Self-study questions on a binder for the Knr4/Smi1-like domain

The target is a Knr4/Smi1-like domain-containing protein from Gammaproteobacteria, and the binder is a 66-residue minibinder.

Target sequence: MEILEKLEKKYQIMLPKTYKRWFIEGGQKNDSFIGTDIDEPYLNELNDWAKELLEDSGSEYILPENAFVFAMHQGYQFMYFICDGHDDPEVWYYIEDEPMPVVKWKSFSDFIHESV
Starting binder, the first baseline: GPKRFDRELLEEEDYEFLMRMMEKLDSGGEVTAEDLRRMERIVEKYEENEELGRKLKRYLKVMERR

Co-folded model of the target and the binder:
Amino acid sequence: MEILEKLEKKYQIMLPKTYKRWFIEGGQKNDSFIGTDIDEPYLNELNDWAKELLEDSGSEYILPENAFVFAMHQGYQFMYFICDGHDDPEVWYYIEDEPMPVVKWKSFSDFIHESV
Amino acid sequence: GPKRFDRELLEEEDYEFLMRMMEKLDSGGEVTAEDLRRMERIVEKYEENEELGRKLKRYLKVMERR
Repeated sequence: MEILEKLEKKYQIMLPKTYKRWFIEGGQKNDSFIGTDIDEPYLNELNDWAKELLEDSGSEYILPENAFVFAMHQGYQFMYFICDGHDDPEVWYYIEDEPMPVVKWKSFSDFIHESV
Repeated sequence: GPKRFDRELLEEEDYEFLMRMMEKLDSGGEVTAEDLRRMERIVEKYEENEELGRKLKRYLKVMERR
């Protein structure tokens, strides 16, 4: 709980309700995420690491200021959503050496269902 | 899916190490000091290849954070 409030303050965003509920219920601790940065202690660094990856991959894509990167797998692929007031936003996906990210899940709820 | 490291740019032994490390991290294994030393040597060996060198340095950061 405290970490989510710190992230909202740091990035000047409101995290989606589906993400916050999932996090509070311990969804990020599922064994399917072993090897993936999706929780403390690194959660507050993932936006910066995503920007580094985009630059290192030569992508011209600019991560929006209201984006929140909630998962990065072994430093070469990440998932994010846009914090624009939707409770259950689309989930975007980027993998190194691709020119642009893509929408991979229609909602964060869909991401949750596919990940178990 | 696409391979993270280009096998053709790496000596066989180095490529096999990288594949073992990626699988080890996916299995929740711990990164040892020996693993880090070996990765540091790999980073140094390939530093003249700008693109590969950047990917290897980035993976070293991933390993150090584990």

Every structure and binding effect described here is a computed estimate, and only experiments could confirm it.

Does the variant carrying R4Y, L25Y, D26N and R65F lose affinity for the target? Yes, a large loss of affinity is predicted, so the baseline stays as it is. In that baseline, the binder's Arg4, in the N-terminal loop, hydrogen-bonds to the backbone of the target's Gln74, lies against its Tyr76 and forms a salt bridge with its Glu96. On the binder's helix 1, Leu25 rests on Gln74, while Asp26 hydrogen-bonds to the target's His73 and Gln74. On helix 3, Arg65 covers the target's Trp49 and makes a backbone hydrogen bond to Tyr42. With all four changed, the model finds no placement it trusts, so there are no new contacts to read. One likely factor is lost charge, since Tyr4 cannot pair with Glu96 as Arg4 did, but the four edits cannot be separated.

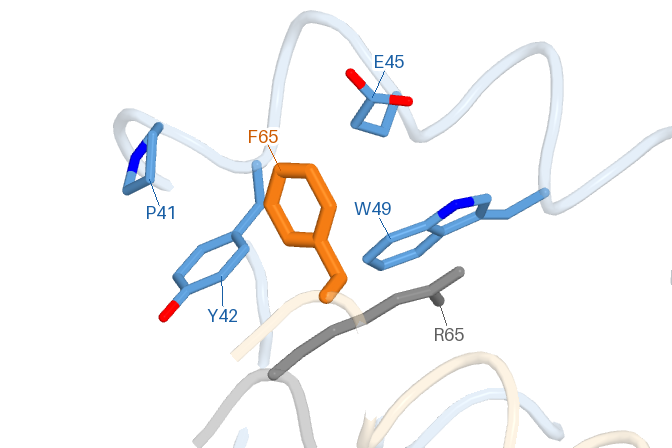
Close-up of R65F, with the old side chain in gray, the new one in orange, and the target's Pro41, Tyr42, Glu45 and Trp49 in blue. Each close-up shows one of several predicted models, with close polar atoms joined by dashes; the text goes by what most predictions agree on, which may be fewer bonds.

Would L25A together with E47K tighten or loosen the grip on the target? Tighten it, according to the prediction, and this variant becomes the new baseline. Ala25, on helix 1, still rests on the target's Gln74, only with a smaller side chain. Lys47 sits in a loop and, like the glutamate before it, has no lasting contact with the target. Elsewhere on helix 3, the binder's Arg54 gains a salt bridge with the target's Asp97 and Lys61 gains one with Asp56, while Tyr59 gives up its hydrogen bond to Gln74. The added salt bridges may account for the gain, though the contacts do not show which edit brings them about.

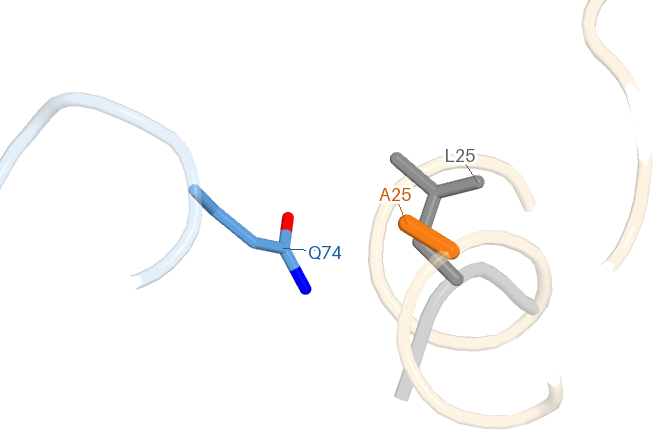
Close-up of L25A, with the target's Gln74.

What are R54A, K55F and Y59R, all on helix 3, likely to do to binding? Likely diminish it, and by a large margin in the prediction; the baseline is kept. Arg54 and Lys55 each held a salt bridge with the target's Asp97. Ala54 now reaches nothing, and Phe55 only grazes Glu96. Arg59 does gain something, a hydrogen bond to the backbone of Gln74 and a salt bridge with Glu96, but the binder's Arg4 loses its own contacts with Gln74, Tyr76 and Glu96. The probable cost is charge: two positive side chains facing an acidic residue have been replaced by uncharged ones.

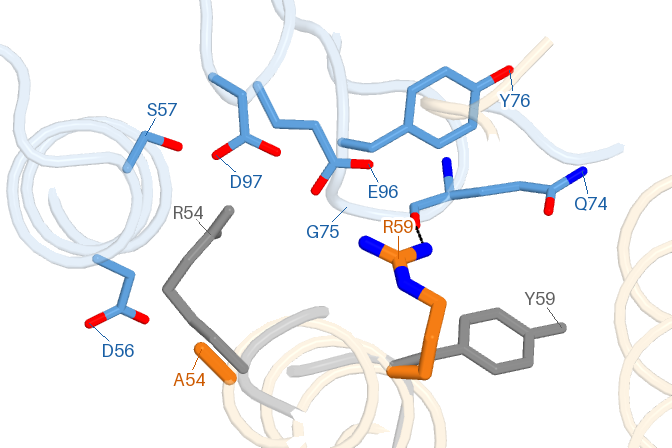
Close-up of Y59R and R54A, with the target's Asp56, Ser57, Gln74, Gly75, Tyr76, Glu96 and Asp97.

Does the binder bind the target better with G1S, M22Q, A25I and R38Q? Yes, better, by the model's estimate, and these four edits are carried into the new baseline. On helix 1, Gln22 keeps the backbone hydrogen bond to the target's Gln74 that Met22 made, and its side chain now also lies against that residue. Ile25 covers both Gly35 and Gln74, where Ala25 covered Gln74 alone. Ser1, in the N-terminal loop, and Gln38, on helix 2, touch nothing lasting. The binder's Tyr59 regains its hydrogen bond to Gln74, Arg65 now rests on Tyr42, and Arg66 bonds to the backbone of Gly35. In exchange, Arg54 and Lys61 lose their salt bridges and Arg58 loses a hydrogen bond to the backbone of Gly75. The larger nonpolar side chain at position 25 plausibly helps by covering more surface, but the edits came as a group.

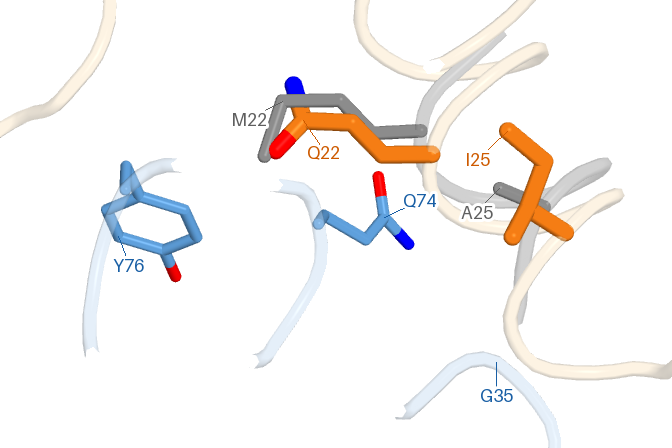
Close-up of A25I and M22Q, with the target's Gly35, Gln74 and Tyr76.

Does the variant with R4E, E51D and Y59L lose affinity for the target? Yes, affinity is lost, and the predicted loss is large, so the baseline does not move. Before the change, Arg4 in the loop hydrogen-bonds to the backbone of the target's Gln74 and lies along Tyr76. On helix 3, Tyr59 hydrogen-bonds to Gln74, and Glu51 sits uncomfortably near Asp97, another negative charge. Afterwards the model offers no pose worth trusting. R4E probably hurts by placing a negative charge in a region that holds the target's Glu96, while E51D leaves the existing clash of charges in place. Leu59, for its part, cannot make a side-chain hydrogen bond.

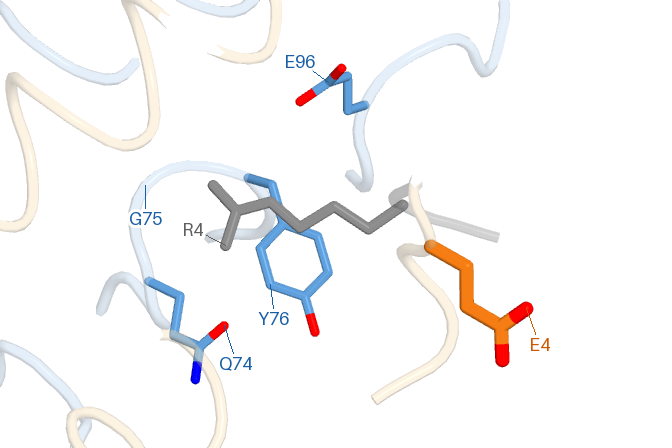
Close-up of R4E, with the target's Gln74, Gly75, Tyr76 and Glu96.

Would K3P, R4M and K61R tighten or loosen the grip on the target? Tighten it, the prediction says, and the variant becomes the baseline. In the N-terminal loop, Met4 gives up Arg4's hydrogen bond to the backbone of Gln74 but still lies against the target's Tyr76, and Pro3 just reaches that tyrosine. On helix 3, Arg61 forms a salt bridge with Glu52, where Lys61 had no lasting contact. Nearby, the binder's Ser1 gains a hydrogen bond to Gln77, Pro2 a backbone hydrogen bond to Tyr76, and Gln22 a side-chain hydrogen bond to Gln74. A nonpolar methionine suits the aromatic face of Tyr76, which may be part of the gain, but the three edits are not isolated from one another.

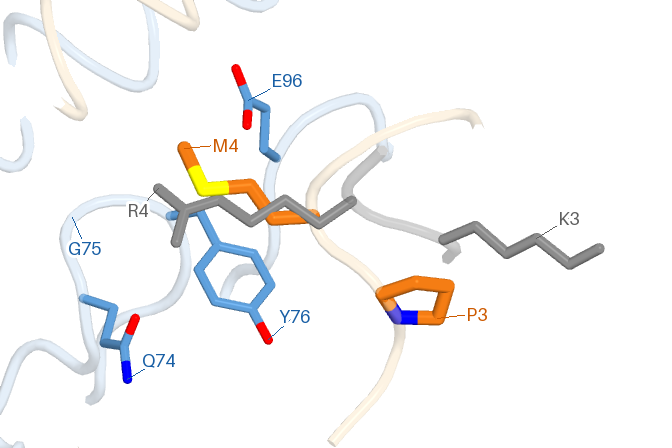
Close-up of R4M and K3P, with the target's Gln74, Gly75, Tyr76 and Glu96.

What are R7E, in the N-terminal loop, and M39I and E40R, on helix 2, likely to do to binding? Likely diminish it, in the model's view, so the baseline holds. None of the three positions has a lasting contact with the target, before or after. The changes appear elsewhere: the binder's Gln22 and Tyr59 lose hydrogen bonds to Gln74, and Arg58 trades its salt bridge with Glu96 for one with Glu52. Arg54 gains a hydrogen bond to the backbone of Asp56, and Arg61 a salt bridge with Asp56. The lost hold on Gln74 fits the result, but the contacts do not explain how such distant edits would cause it.

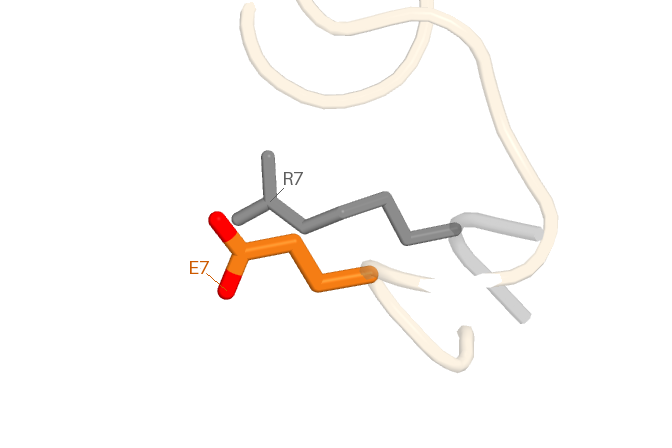
Close-up of R7E, with no target residue close enough to be drawn.

Does the binder bind the target better with M39I and R41E, both on helix 2? No, worse, by prediction, and the baseline remains. Neither position touches the target in either version. Once more the binder's Gln22 and Tyr59 lose hydrogen bonds to Gln74, and Arg58 loses its salt bridge with Glu96. Arg61 picks up Asp56, and Val62 now rests on Gly75. R41E may cost something at longer range, because it swaps a positive charge for a negative one opposite a target surface rich in acids. That remains an inference, since M39I changes at the same time.

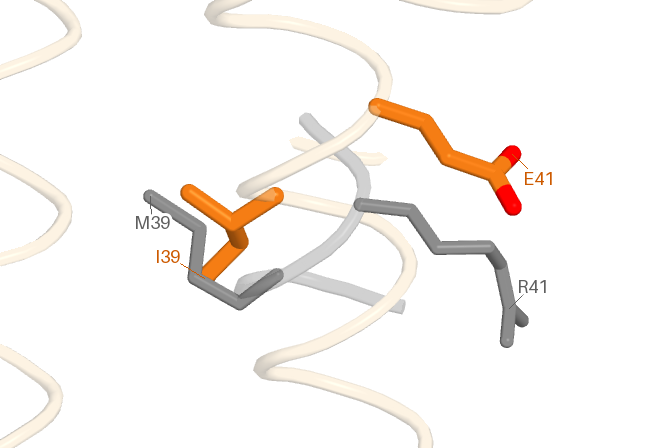
Close-up of M39I and R41E, with no target residue close enough to be drawn.

Does the variant with E30K, R37E and E40R lose affinity for the target? No, affinity is preserved at about the same predicted level, and with no improvement the baseline is unchanged. Position 30 lies in a loop and positions 37 and 40 on helix 2, all without lasting contact with the target. No contact changes elsewhere either. The simplest reading is that these charges sit too far from the interface to matter much, although opposing small effects could also cancel.

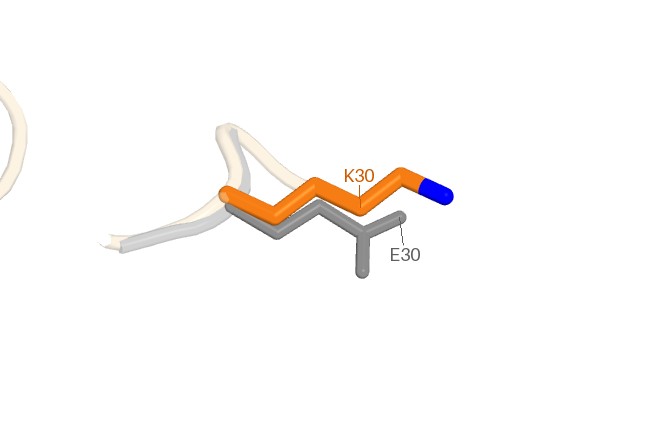
Close-up of E30K, with no target residue close enough to be drawn.

Would R54E, Y59R and R61E, all on helix 3, tighten or loosen the grip on the target? Loosen it, with a large predicted drop, so the baseline stays. Arg61's salt bridge with the target's Glu52 disappears when the residue becomes glutamate. Position 54 just brushes Asp56, and it now does so with a negative charge. Arg59 keeps a hydrogen bond to Gln74 but no longer rests on it as Tyr59 did. The binder's Ser1 and Gln22 also lose hydrogen bonds, and Ile25 loses Gly35. Repulsion between the new glutamates and the target's acids is the likeliest cause.

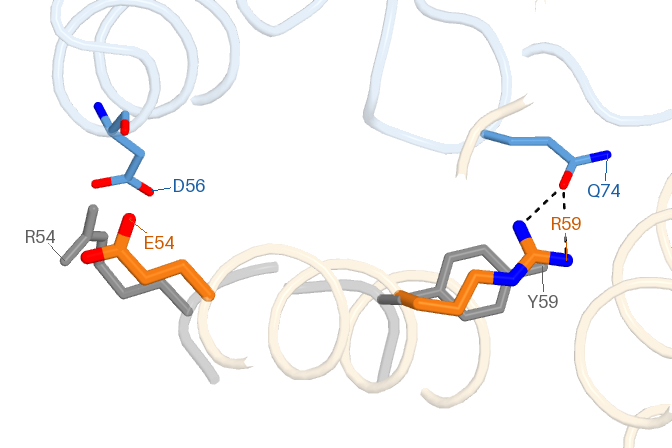
Close-up of Y59R and R54E, with the target's Asp56 and Gln74.

What are S1M, P2R, I25L and R41E likely to do to binding? Likely diminish it, the model predicts, and the baseline is retained. In the N-terminal loop, Met1 loses Ser1's hydrogen bond to the target's Gln77, while Arg2 keeps both of Pro2's contacts, the backbone hydrogen bond to Tyr76 and the packing against Ile95. On helix 1, Leu25 still covers Gln74 but no longer Gly35. Glu41, on helix 2, touches nothing. The binder's Gln22 and Arg66 each lose a hydrogen bond, and Tyr59 no longer rests on Gln74. Part of the cost may be polarity, as methionine's nonpolar side chain is a poor replacement for serine beside Gln77.

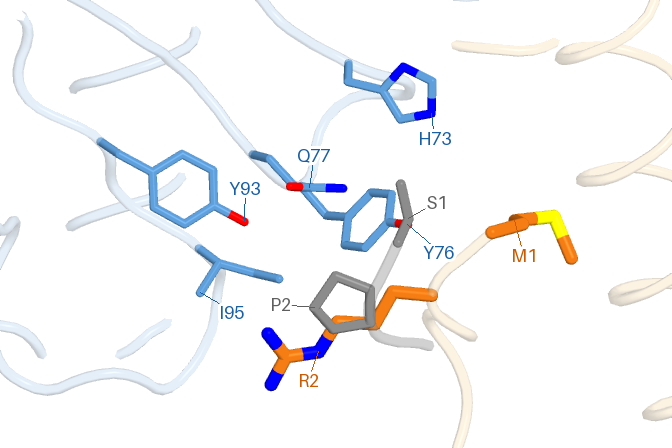
Close-up of P2R and S1M, with the target's His73, Tyr76, Gln77, Tyr93 and Ile95.

Does the binder bind the target better with S27T and R66P? No, worse, according to the prediction, so the baseline stands. Arg66, in the C-terminal loop, hydrogen-bonds to the backbone of the target's Gly35 and forms a salt bridge with Asp37. Pro66 has neither and leans on Tyr42 instead. The neighboring Arg65 picks up the salt bridge with Asp37, which is evidently not enough. Position 27, on helix 1, merely skims Ile34 in both versions. Losing the charged side chain at 66 is therefore the more likely reason.

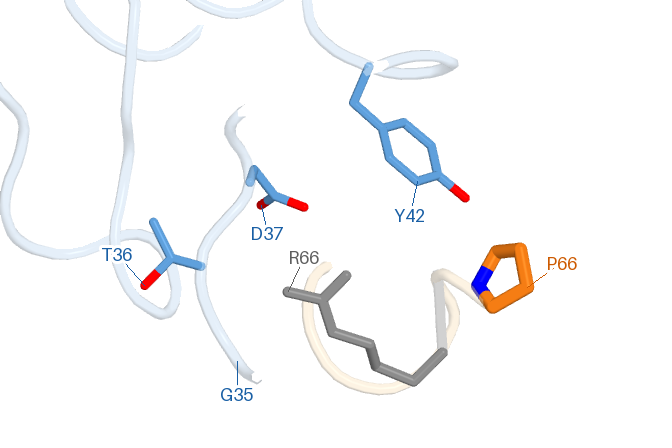
Close-up of R66P, with the target's Gly35, Thr36, Asp37 and Tyr42.

Does the variant with M4L, K55E and Y59P lose affinity for the target? Yes, a large loss is predicted, and the baseline is kept. There, Met4 in the loop lies against the target's Tyr76. On helix 3, Lys55 sits on Glu96 and bridges to Asp97, and Tyr59 both rests on Gln74 and hydrogen-bonds to it. The model gives the variant no dependable pose, so its contacts cannot be compared. K55E is a strong suspect, since it sets a negative charge beside two acidic target residues.

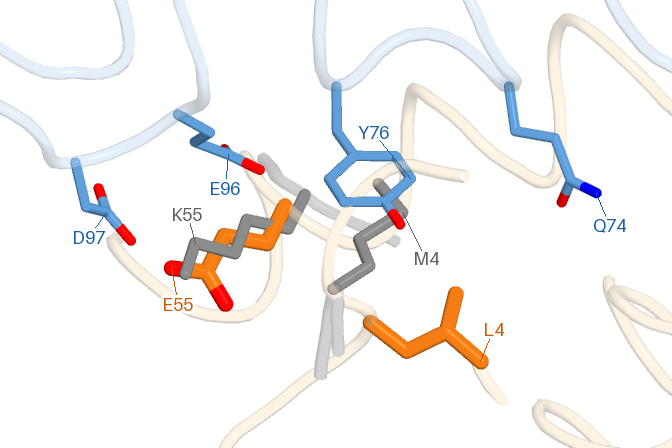
Close-up of M4L and K55E, the variant laid onto the earlier design's pose, with the target's Gln74, Tyr76, Glu96 and Asp97.

Would D26W and R58Y tighten or loosen the grip on the target? Loosen it, and by a wide margin in the prediction; the baseline is unchanged. Asp26, on helix 1, hydrogen-bonds to the target's His73 and Gln74. Arg58, on helix 3, covers Leu53 and forms salt bridges with Asp56 and Glu96. After the edits no reliable pose emerges. Both replacements discard a charge that was in use, which probably matters, though neither was tried alone.

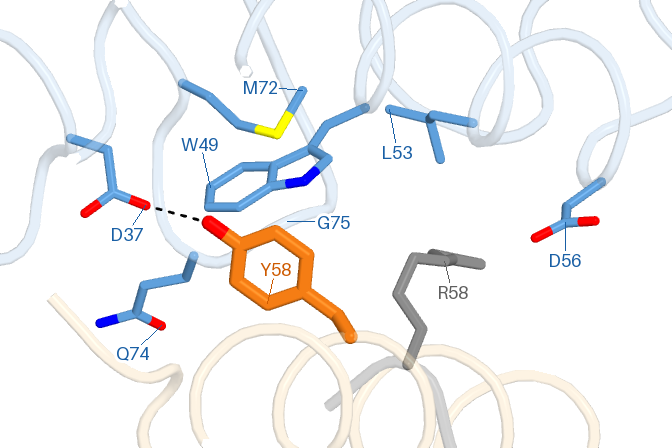
Close-up of R58Y, with the target's Asp37, Trp49, Leu53, Asp56, Met72, Gln74 and Gly75.

What are I25A and S27N, on helix 1, and R54E and R58H, on helix 3, likely to do to binding? Likely diminish it, with a large predicted loss, so the baseline stays. Ile25 had covered the target's Gly35 and Gln74, Ser27 had skimmed Ile34, Arg54 had brushed Asp56, and Arg58 had held Asp56 and Glu96 while covering Leu53. The variant has no trustworthy pose. The likely weak point is charge, because histidine is a weaker positive partner than arginine and Glu54 adds a negative charge near Asp56.

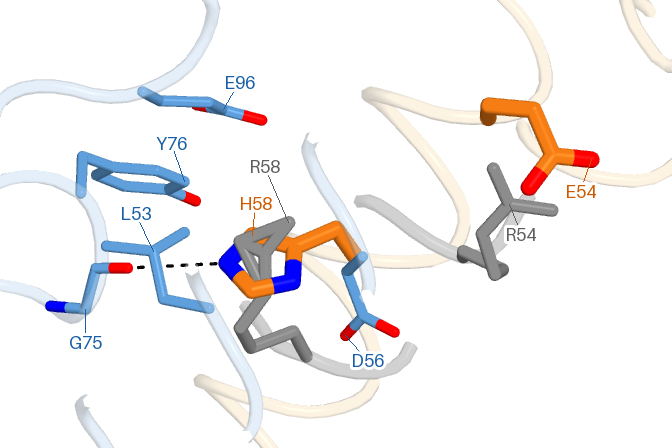
Close-up of R58H and R54E, with the target's Leu53, Asp56, Gly75, Tyr76 and Glu96.

Does the binder bind the target better with S27G, R54I and V62F? No, about the same, the model estimates, and the baseline does not change. On helix 3, Phe62 rests on the target's Gln74 as Val62 did, and Ile54 settles against Asp56. Gly27, on helix 1, still only skims Ile34. The binder's Arg65 gains a backbone hydrogen bond to Tyr42, but Ile25 loses its contacts with Gly35 and Gln74, and Arg66 its hydrogen bond to the backbone of Gly35. These gains and losses may roughly balance.

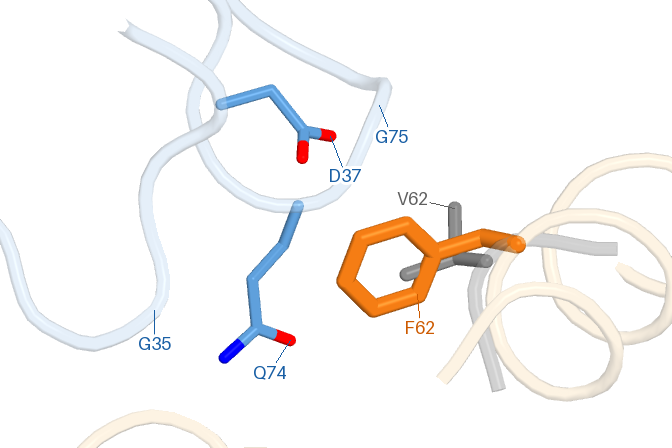
Close-up of V62F, with the target's Gly35, Asp37, Gln74 and Gly75.

Does the variant with M4R, I25L and R61K lose affinity for the target? Yes, and the predicted loss is large, so the baseline holds. This is surprising at first, because Arg4 recovers all the contacts it had in the starting binder: the backbone of the target's Gln74, Tyr76 and Glu96. Lys61 swaps Glu52 for Asp56, and Arg65 gains a salt bridge with Glu52. Against that, Leu25 loses Gly35, Ser1 loses its hydrogen bond to Gln77, and Gln22 loses its side-chain contacts with Gln74. The contacts alone do not explain so large a drop, a reminder that counting interactions is not the same as predicting affinity.

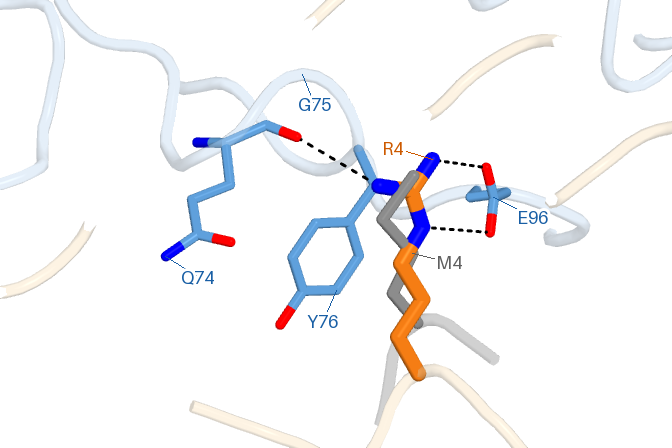
Close-up of M4R, with the target's Gln74, Gly75, Tyr76 and Glu96.

Would P2E, D26E, E51R and R54Q tighten or loosen the grip on the target? Loosen it, by prediction, and the baseline stays. On helix 3, Arg51 looks like an improvement, replacing an unfavorable negative charge with salt bridges to the target's Glu96 and Asp97 and a hydrogen bond to the backbone of Asp56. Gln54 also hydrogen-bonds to Asp56, and Glu2, in the loop, keeps Pro2's contacts. On helix 1, however, Glu26 loses Asp26's hydrogen bonds to His73 and Gln74 and only rests on His73. The binder's Ser1 and Gln22 lose hydrogen bonds too. Glutamate carries the same charge as aspartate but is longer, so size may be what fails at position 26.

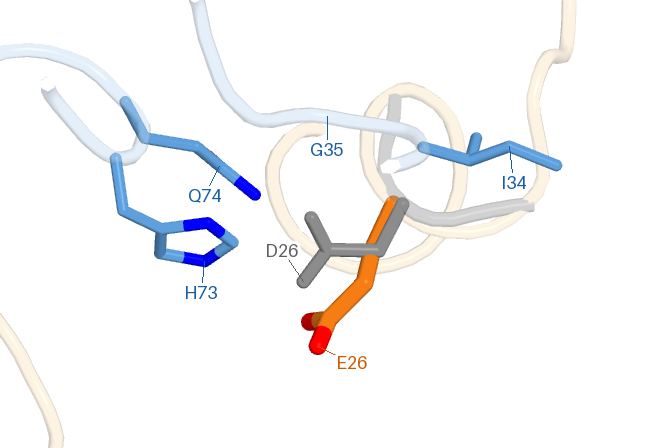
Close-up of D26E, with the target's Ile34, Gly35, His73 and Gln74.

Which design is the best overall? It is the last baseline, the one that took on K3P, R4M and K61R after the two earlier sets of accepted edits. It is predicted to bind far better than the starting binder, through an interface the model is confident about.

Final binder: SPPMFDRELLEEEDYEFLMRMQEKIDSGGEVTAEDLRQMERIVEKYKENEELGRKLKRYLRVMERR

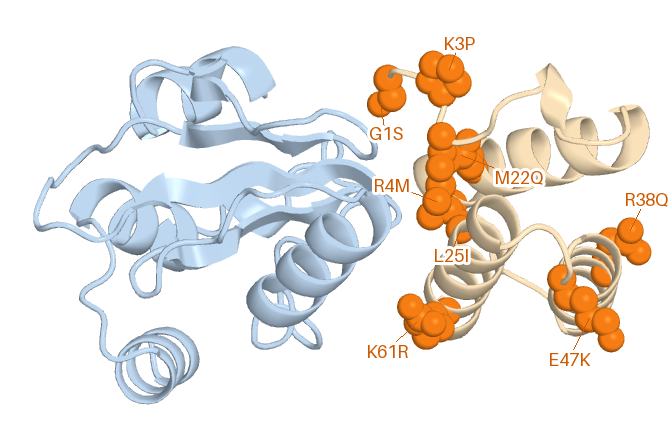
The whole final complex, with the target in pale blue, the binder in pale orange, and the side chains that differ from the start as orange spheres.

What, then, does this target want from a binder? The predictions favor positive charge on helix 3, facing the target's Glu52, Asp56, Glu96 and Asp97: lysine at 55 and arginine at 58 and 61. Arginine at 65 and 66 serves the area around the target's Tyr42, Trp49 and Asp37. Around Gln74, they favor glutamine at 22, isoleucine at 25, aspartate at 26 and tyrosine at 59, with a nonpolar residue at 62, where valine and phenylalanine look equally acceptable. In the N-terminal loop, methionine at 4 suits Tyr76, and serine at 1 can reach Gln77.

What should be avoided? Above all, negative charge at 54, 55 or 61, and the loss of arginine at 58. Every replacement tried at 26 and 59 belongs to a losing variant, as does every departure from Met4. Most of these edits came in groups, so each lesson is a leaning, not a proof. Position 51 is unresolved: its glutamate sits near Asp97, yet the variants with aspartate or arginine there both fare worse. Edits far from the target are not automatically safe either, since some groups of them lower the predicted affinity while another leaves it unchanged.